Antibody variants against a Niabella response regulator receiver protein

The surface that the binder covered on this Niabella response regulator receiver protein was mainly helical, edged by loops, and mixed hydrophobic, polar and charged side chains. The binder was an antibody Fv, numbered here sequentially along each chain. All structures and outcomes came from computational prediction, and nothing was measured in a lab.

Target: MKTGKEIFIVDDDSIHRLLMSKLFARQNKGYKLDFFENGQKAMDVLETAIADNPSGIPDIILLDIEMPVMNGWQFMNKYRLLPPEIKDRISVYMVSSSFSDEDQERVKSYPEIVDYIVKPLRIEKIIELMN

Starting design: VH: QVQLVQSGAEVKKPGASVKVSCKASGYSNNISILNWVRQATGQGLEWMGWMDPDDGDTGYAQKFQGRVTMTRNTSISTAYMELSSLRSEDTAVYYCARQEFDLDIVEYKETMVWGQGTTVTVSS VL: QSVLTQPPSVSAAPGQKVTISCSGSSSNIGSGYVYWYQQLPGTAPKLLIYSNNKRQSGIPDRFSGSKSGTSATLGITGLQTGDEADYYCGTYDSDSEITYVFGGGTKLTVL

Predicted starting complex, target first:
Amino acid sequence: MKTGKEIFIVDDDSIHRLLMSKLFARQNKGYKLDFFENGQKAMDVLETAIADNPSGIPDIILLDIEMPVMNGWQFMNKYRLLPPEIKDRISVYMVSSSFSDEDQERVKSYPEIVDYIVKPLRIEKIIELMN
Amino acid sequence: QVQLVQSGAEVKKPGASVKVSCKASGYSNNISILNWVRQATGQGLEWMGWMDPDDGDTGYAQKFQGRVTMTRNTSISTAYMELSSLRSEDTAVYYCARQEFDLDIVEYKETMVWGQGTTVTVSS
Amino acid sequence: QSVLTQPPSVSAAPGQKVTISCSGSSSNIGSGYVYWYQQLPGTAPKLLIYSNNKRQSGIPDRFSGSKSGTSATLGITGLQTGDEADYYCGTYDSDSEITYVFGGGTKLTVL
């Protein structure tokens, strides 16, 4: 039985992933975080969980826009093809250091995106998303 | 505010190893990363690697992989950098530099404190 | 052959303004935060700027930083003879392992 939400952190900045992991570990609340360096690795794990391990489906995805291999928009293009009953279980937030007018318009074209968050991510905000 | 005091100068022969210490004093409850940086005379700064003083996790620059080991003794707040198979090109001033991050946010406020440096001379 | 490229030297008269550039790539400056360091002769480096444009405590506001794309700039106004030093940029490289990279350094001469 889960005591907290599971969250995918999709971010190509390895120092950001390290700091986030340590900040959540110091909270000592048993948060479940999975880190991915690009959209493709996150999508692979998500698709495997959908097929074989429903308990591995996250509650929240924090998805950076700018990443190598599969960026945040390319991830969303594959994500929106997933079954609605899966997408209803997951809250997706786009994350970037800045959002251009083009980015803001593009977010609107994905109803699956709950909101966007401008970096830096504050731990208080992330904890709010998990409650 | 944390302060860093490094061990004294060392003279070594080629093929030997050197172990430089970096003692932290003062109060800090922030998440931190300890870096090791060296500088040969008249040259620029060269990053050697980092260590997390809380859990001992490390990352080494590719150039030093296999020759460098970074450790710590938490009971005396001291970190160590050991460089093996010394060559004359390793003659440099070696610095520890502690980067601290605010515990309540992912990234917004940082500080960095440098040790005074440790001169290592490698000569036959 | 540092990963981040800086001019090897710059000079200006007291009271003038100078800028120091730092050029990198999408995997370092483009995706990470830029730091600026001052190294006075015979001393350890000192952090001036973190997070692209934030001054370390105690650094006067005549020091400023900025970042655009894969390039960063340190600005110094009201030059003083005590500003004569070596200046380094640095950033984390966001490849598959955490690495830190410095620029080659810029010697500032105040004439």

The first variant, light-chain Gly32 to Ser, ranked higher than the starting design and was kept. The start could not be placed reliably on the target, whereas the new serine hydrogen-bonded to target Asp13. A small hydroxyl donor suits a carboxylate and may have helped anchor CDR-L1.

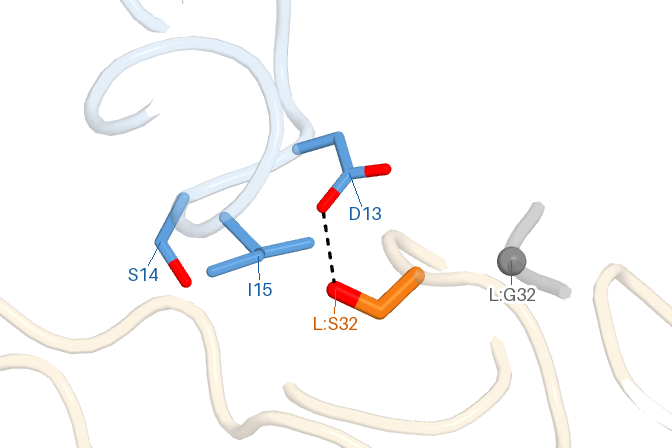
Light-chain Gly32 to Ser, with the old residue in gray, the new one in orange and target Asp13, Ser14 and Ile15 in blue. These views use one predicted model apiece and draw its polar contacts as dashes; a bond that most other predictions lack is treated as absent in the text.

Heavy-chain Ile105 to Ser was predicted to stabilize the complex and was carried forward. In CDR-H3, the isoleucine had only grazed target Arg122, while the serine formed a backbone hydrogen bond with it. Shedding a bulky, branched side chain may have let the loop settle against the arginine.

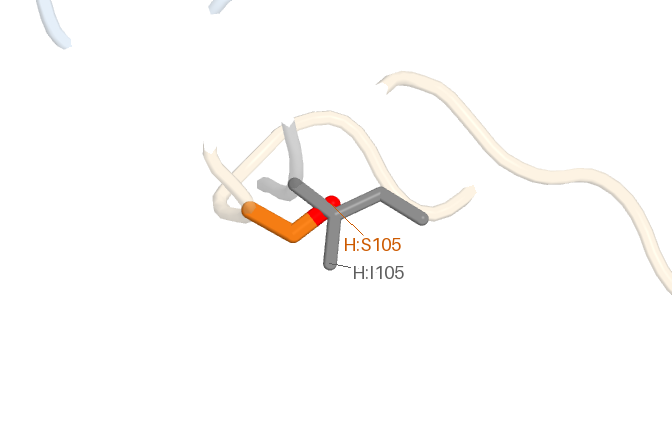
Heavy-chain Ile105 to Ser.

Changing heavy-chain Ser105 to Gly left the ranking about the same, so serine stayed. The backbone hydrogen bond to target Arg122 persisted, which suggested that small size mattered more here than the hydroxyl.

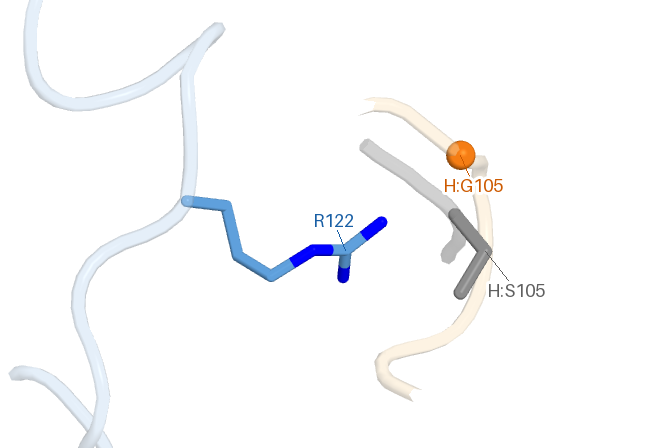
Heavy-chain Ser105 to Gly, with target Arg122.

Heavy-chain Tyr108 to Asn ranked lower than the best design so far and was dropped. The CDR-H3 tyrosine had rested against target Pro120. Asparagine kept that contact, hydrogen-bonded to the proline's backbone and reached target Arg122, so the contacts alone did not explain the decline. Aromatic rings stack well on proline, and an amide may have been a poor substitute.

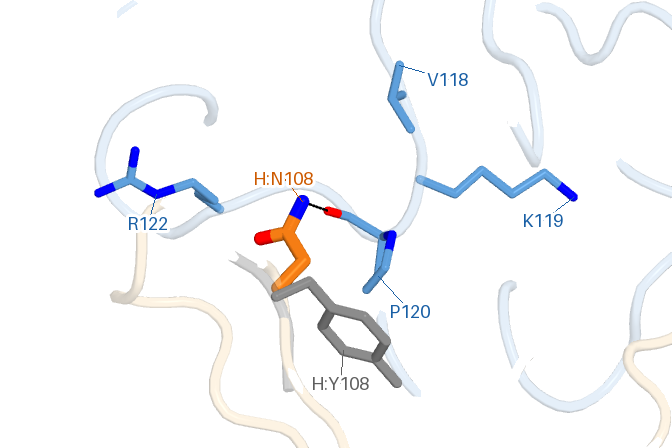
Heavy-chain Tyr108 to Asn, with target Val118, Lys119, Pro120 and Arg122.

Light-chain Ser32 to Asp was expected to hurt, and serine was retained. The hydrogen bond to target Asp13 gave way to a close approach of negative charges, which probably repelled each other. Elsewhere, heavy-chain Leu103 lost its backbone hydrogen bond with target Ile123, and light-chain Tyr33 lost contact with target Ser97.

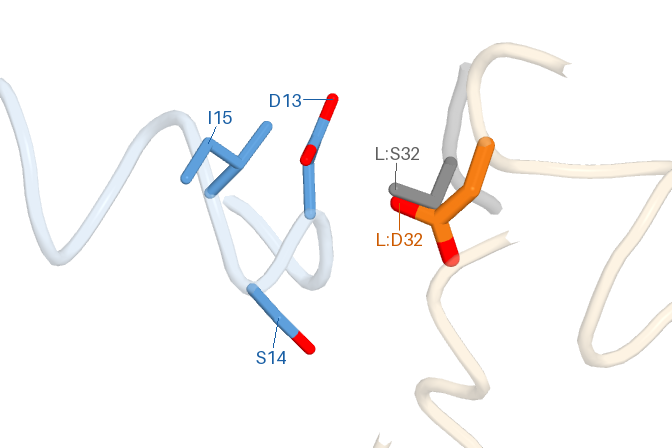
Light-chain Ser32 to Asp, with target Asp13, Ser14 and Ile15.

The variant with heavy-chain Asn29 to Gln ranked about level with the best design so far and was not adopted. Either residue at this CDR-H1 position made a backbone hydrogen bond to target Arg26, an interaction that need not depend on side-chain length.

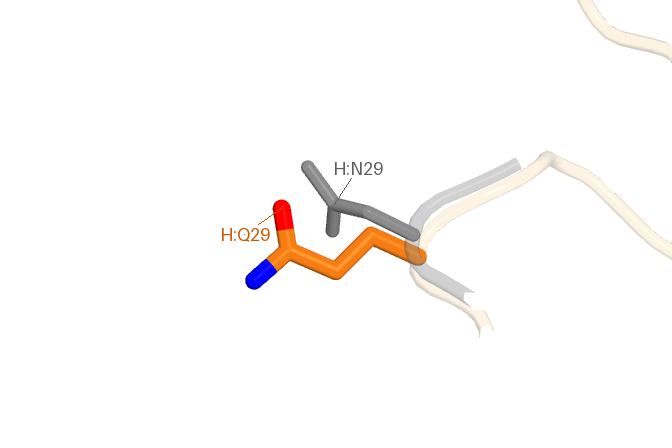
Heavy-chain Asn29 to Gln.

Heavy-chain Leu103 to Tyr ranked better and became the best design so far. The CDR-H3 leucine had lain against target Leu23, Pro120 and Arg122. Tyrosine covered target Met20, Leu23 and Pro120 and kept the backbone-to-backbone hydrogen bond with target Ile123. Its larger ring plausibly filled this hydrophobic patch more completely. Further away, light-chain Ser94 gained hydrogen bonds to target Ser14, while heavy-chain Phe101 lost contact with target Ile15.

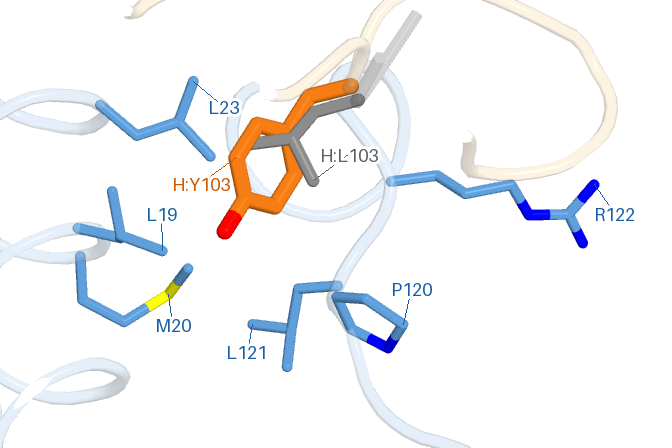
Heavy-chain Leu103 to Tyr, with target Leu19, Met20, Leu23, Pro120, Leu121 and Arg122.

Heavy-chain Tyr103 to Phe was expected to make little difference, and tyrosine remained. Phenylalanine covered the same patch and added packing against target Leu19 and Ile123, though without the backbone hydrogen bond to the latter. The aromatic ring therefore seemed to be the useful feature, and the hydroxyl dispensable.

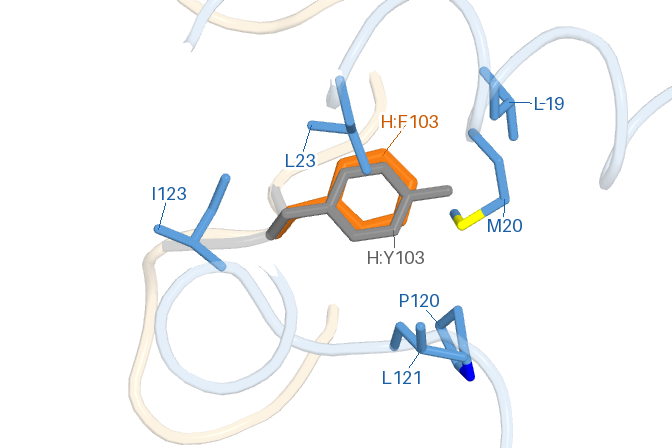
Heavy-chain Tyr103 to Phe, with target Leu19, Met20, Leu23, Pro120, Leu121 and Ile123.

Heavy-chain Phe101 to Leu was predicted to destabilize the complex greatly and was discarded. This CDR-H3 ring had pressed against target Leu19, and with leucine the antibody no longer had a reliable placement. Hydrophobicity alone was apparently insufficient without the ring's reach and flat shape.

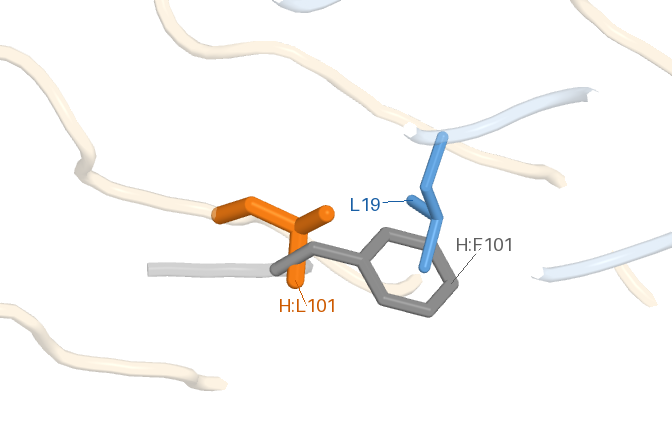
Heavy-chain Phe101 to Leu, with target Leu19.

A variant combining heavy-chain Trp50 to Leu with heavy-chain Tyr103 to Arg ranked far worse, and neither change was kept. In CDR-H2, tryptophan had leaned on target Leu18, whereas leucine found no lasting contact. Arginine only brushed target Leu23 and Ile123, giving up the tyrosine's packing and backbone hydrogen bond. The antibody shifted, separating heavy-chain Val106 from target Arg122, light-chain Ser31 from target Asp12, and light-chain Tyr33 from target Ser97. Removing a large ring and putting a charge on a hydrophobic patch could each have contributed, but their effects were not separable.

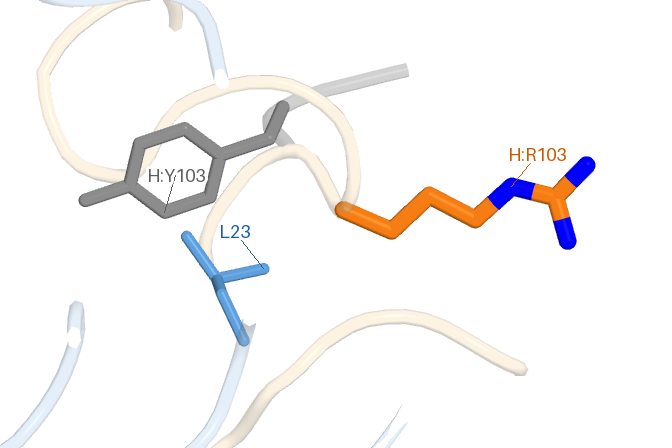
Heavy-chain Tyr103 to Arg, with target Leu23 and the old binder laid onto the new pose.

Light-chain Tyr33 to Asn together with light-chain Ile98 to Val was expected to help, and both changes were carried forward. In CDR-L1, tyrosine had sat against target Ser97, while asparagine had no consistent target partner. In CDR-L3, valine touched target Ser14, Ile15 and Leu18 just as isoleucine had. The contacts did not explain the gain, and this variant alone could not assign it to either change.

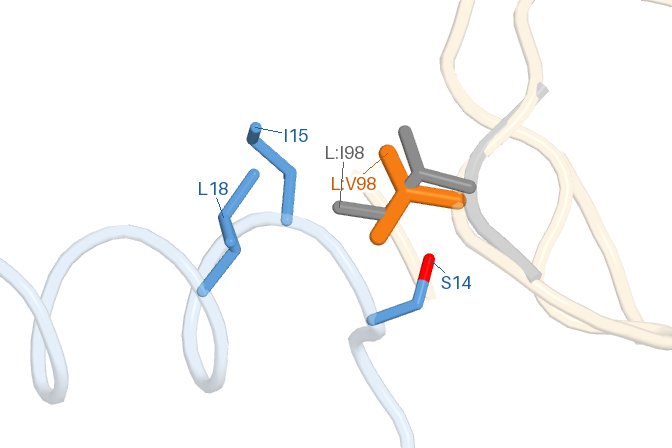
Light-chain Ile98 to Val, with target Ser14, Ile15 and Leu18.

With heavy-chain Ile33 to Leu, the ranking hardly moved, so isoleucine stayed. This CDR-H1 residue had lightly touched target Ile15 and Leu18, and leucine skimmed only the former. Light-chain Asp93 gained a backbone hydrogen bond to target Ser14, while those from heavy-chain Asn30 to target Arg26 and from heavy-chain Tyr103 to target Arg122 disappeared. Such a marginal contact seemed to tolerate either isomer.

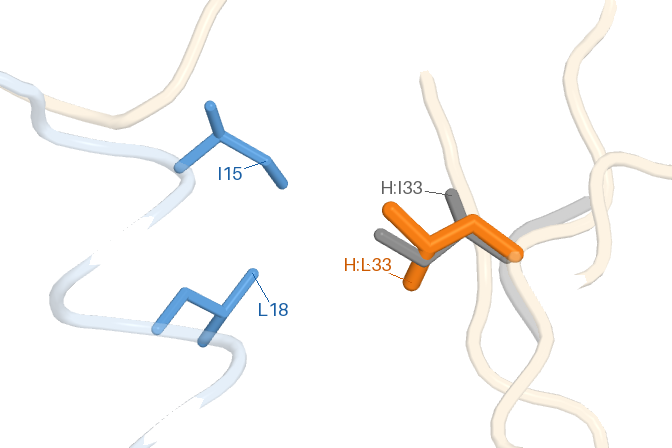
Heavy-chain Ile33 to Leu, with target Ile15 and Leu18.

Light-chain Asp93 to Glu was predicted to leave stability much as it was and was not taken up. A glancing CDR-L3 contact with target Ser14 became a backbone hydrogen bond, and light-chain Asp95 gained another to target Arg17. However, light-chain Ser31 and Ser94 lost hydrogen bonds to target Asp12 and Ser14, respectively, so gains and losses may have cancelled.

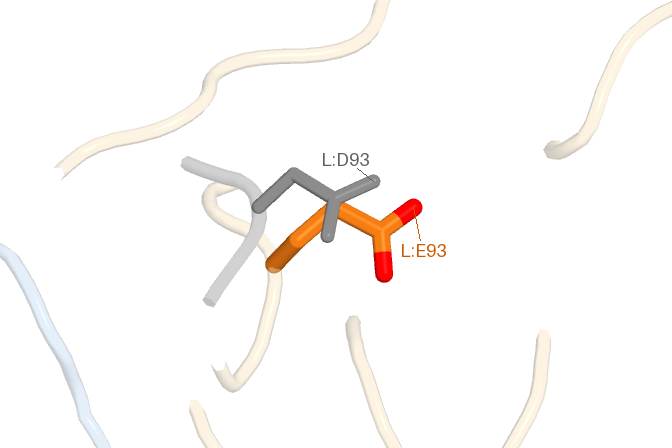
Light-chain Asp93 to Glu.

Changing light-chain Val98 to Ile gave about the same ranking, and valine was retained. Isoleucine met target Ser14 and Leu18 but lacked valine's contact with target Ile15. Because this reversal was neutral, the earlier paired gain probably came from light-chain Tyr33 to Asn.

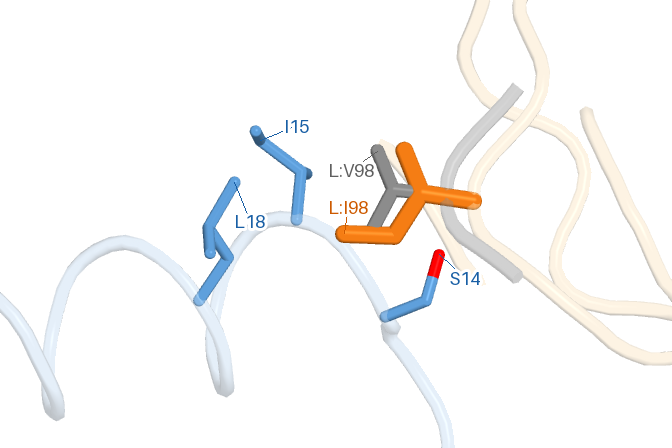
Light-chain Val98 to Ile, with target Ser14, Ile15 and Leu18.

Light-chain Asn33 to His ranked lower and was set aside. Where asparagine had made no persistent contact, histidine grazed target Asp13 and Ser97, and light-chain Ser94 lost a hydrogen bond to target Ser14. Taken with the tyrosine result, this suggested that a ring fitted here less well than a compact polar side chain.

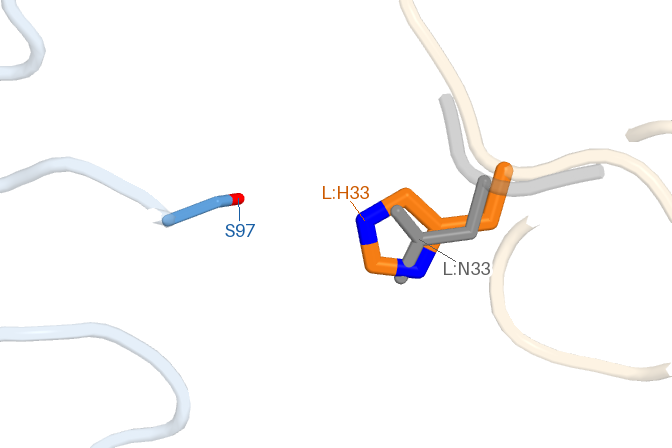
Light-chain Asn33 to His, with target Ser97.

Heavy-chain Ile31 to Asp was expected to hurt severely and was rejected. The CDR-H1 isoleucine had nestled against target Lys22, Leu23 and Arg26, and with aspartate no dependable binding arrangement emerged. Despite the nearby positive charges, this spot probably called for hydrophobic contact with the leucine and the long aliphatic stems of the lysine and arginine.

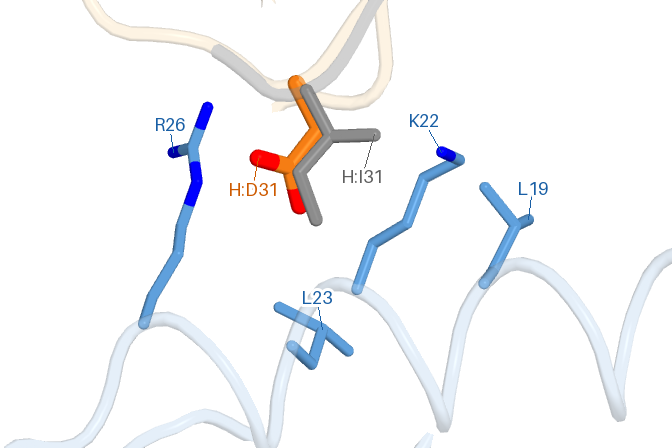
Heavy-chain Ile31 to Asp, with the variant laid onto the earlier design's pose beside target Leu19, Lys22, Leu23 and Arg26.

The best design overall combined heavy-chain Leu103 to Tyr and Ile105 to Ser with light-chain Gly32 to Ser, Tyr33 to Asn and Ile98 to Val. It ranked far higher than the start, and its interface was predicted with confidence.

Final design: VH: QVQLVQSGAEVKKPGASVKVSCKASGYSNNISILNWVRQATGQGLEWMGWMDPDDGDTGYAQKFQGRVTMTRNTSISTAYMELSSLRSEDTAVYYCARQEFDYDSVEYKETMVWGQGTTVTVSS VL: QSVLTQPPSVSAAPGQKVTISCSGSSSNIGSSNVYWYQQLPGTAPKLLIYSNNKRQSGIPDRFSGSKSGTSATLGITGLQTGDEADYYCGTYDSDSEVTYVFGGGTKLTVL

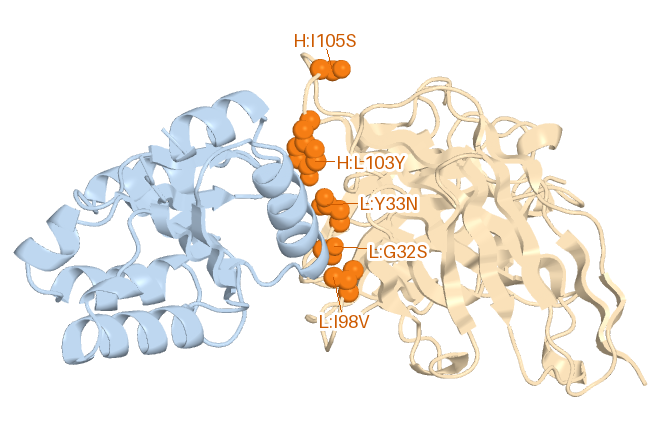
The final complex, with the target in pale blue, the binder in pale orange and side chains that differ from the start as orange spheres.

The predictions favored a hydrophobic, largely aromatic core: heavy-chain Phe101 on target Leu19, Tyr or Phe at heavy-chain 103 over target Met20, Leu23 and Pro120, heavy-chain Tyr108 on target Pro120, and heavy-chain Ile31 against target Lys22, Leu23 and Arg26. Heavy-chain Trp50, light-chain Tyr92 and Val or Ile at light-chain 98 extended this packing over target Ile15 and Leu18.

Around that core, they favored serine at light-chain 32 facing target Asp13, a compact residue such as asparagine at light-chain 33, and Ser or Gly at heavy-chain 105 for backbone bonding to target Arg122. Modelled salt bridges joined heavy-chain Asp52, Asp55 and Asp57 to target Lys22, and heavy-chain Asp54 to target Arg26, although no variant tested them. The predictions argued against aspartate at light-chain 32 or heavy-chain 31, against rings at light-chain 33, and against replacing the central aromatics with smaller or, less certainly, charged side chains.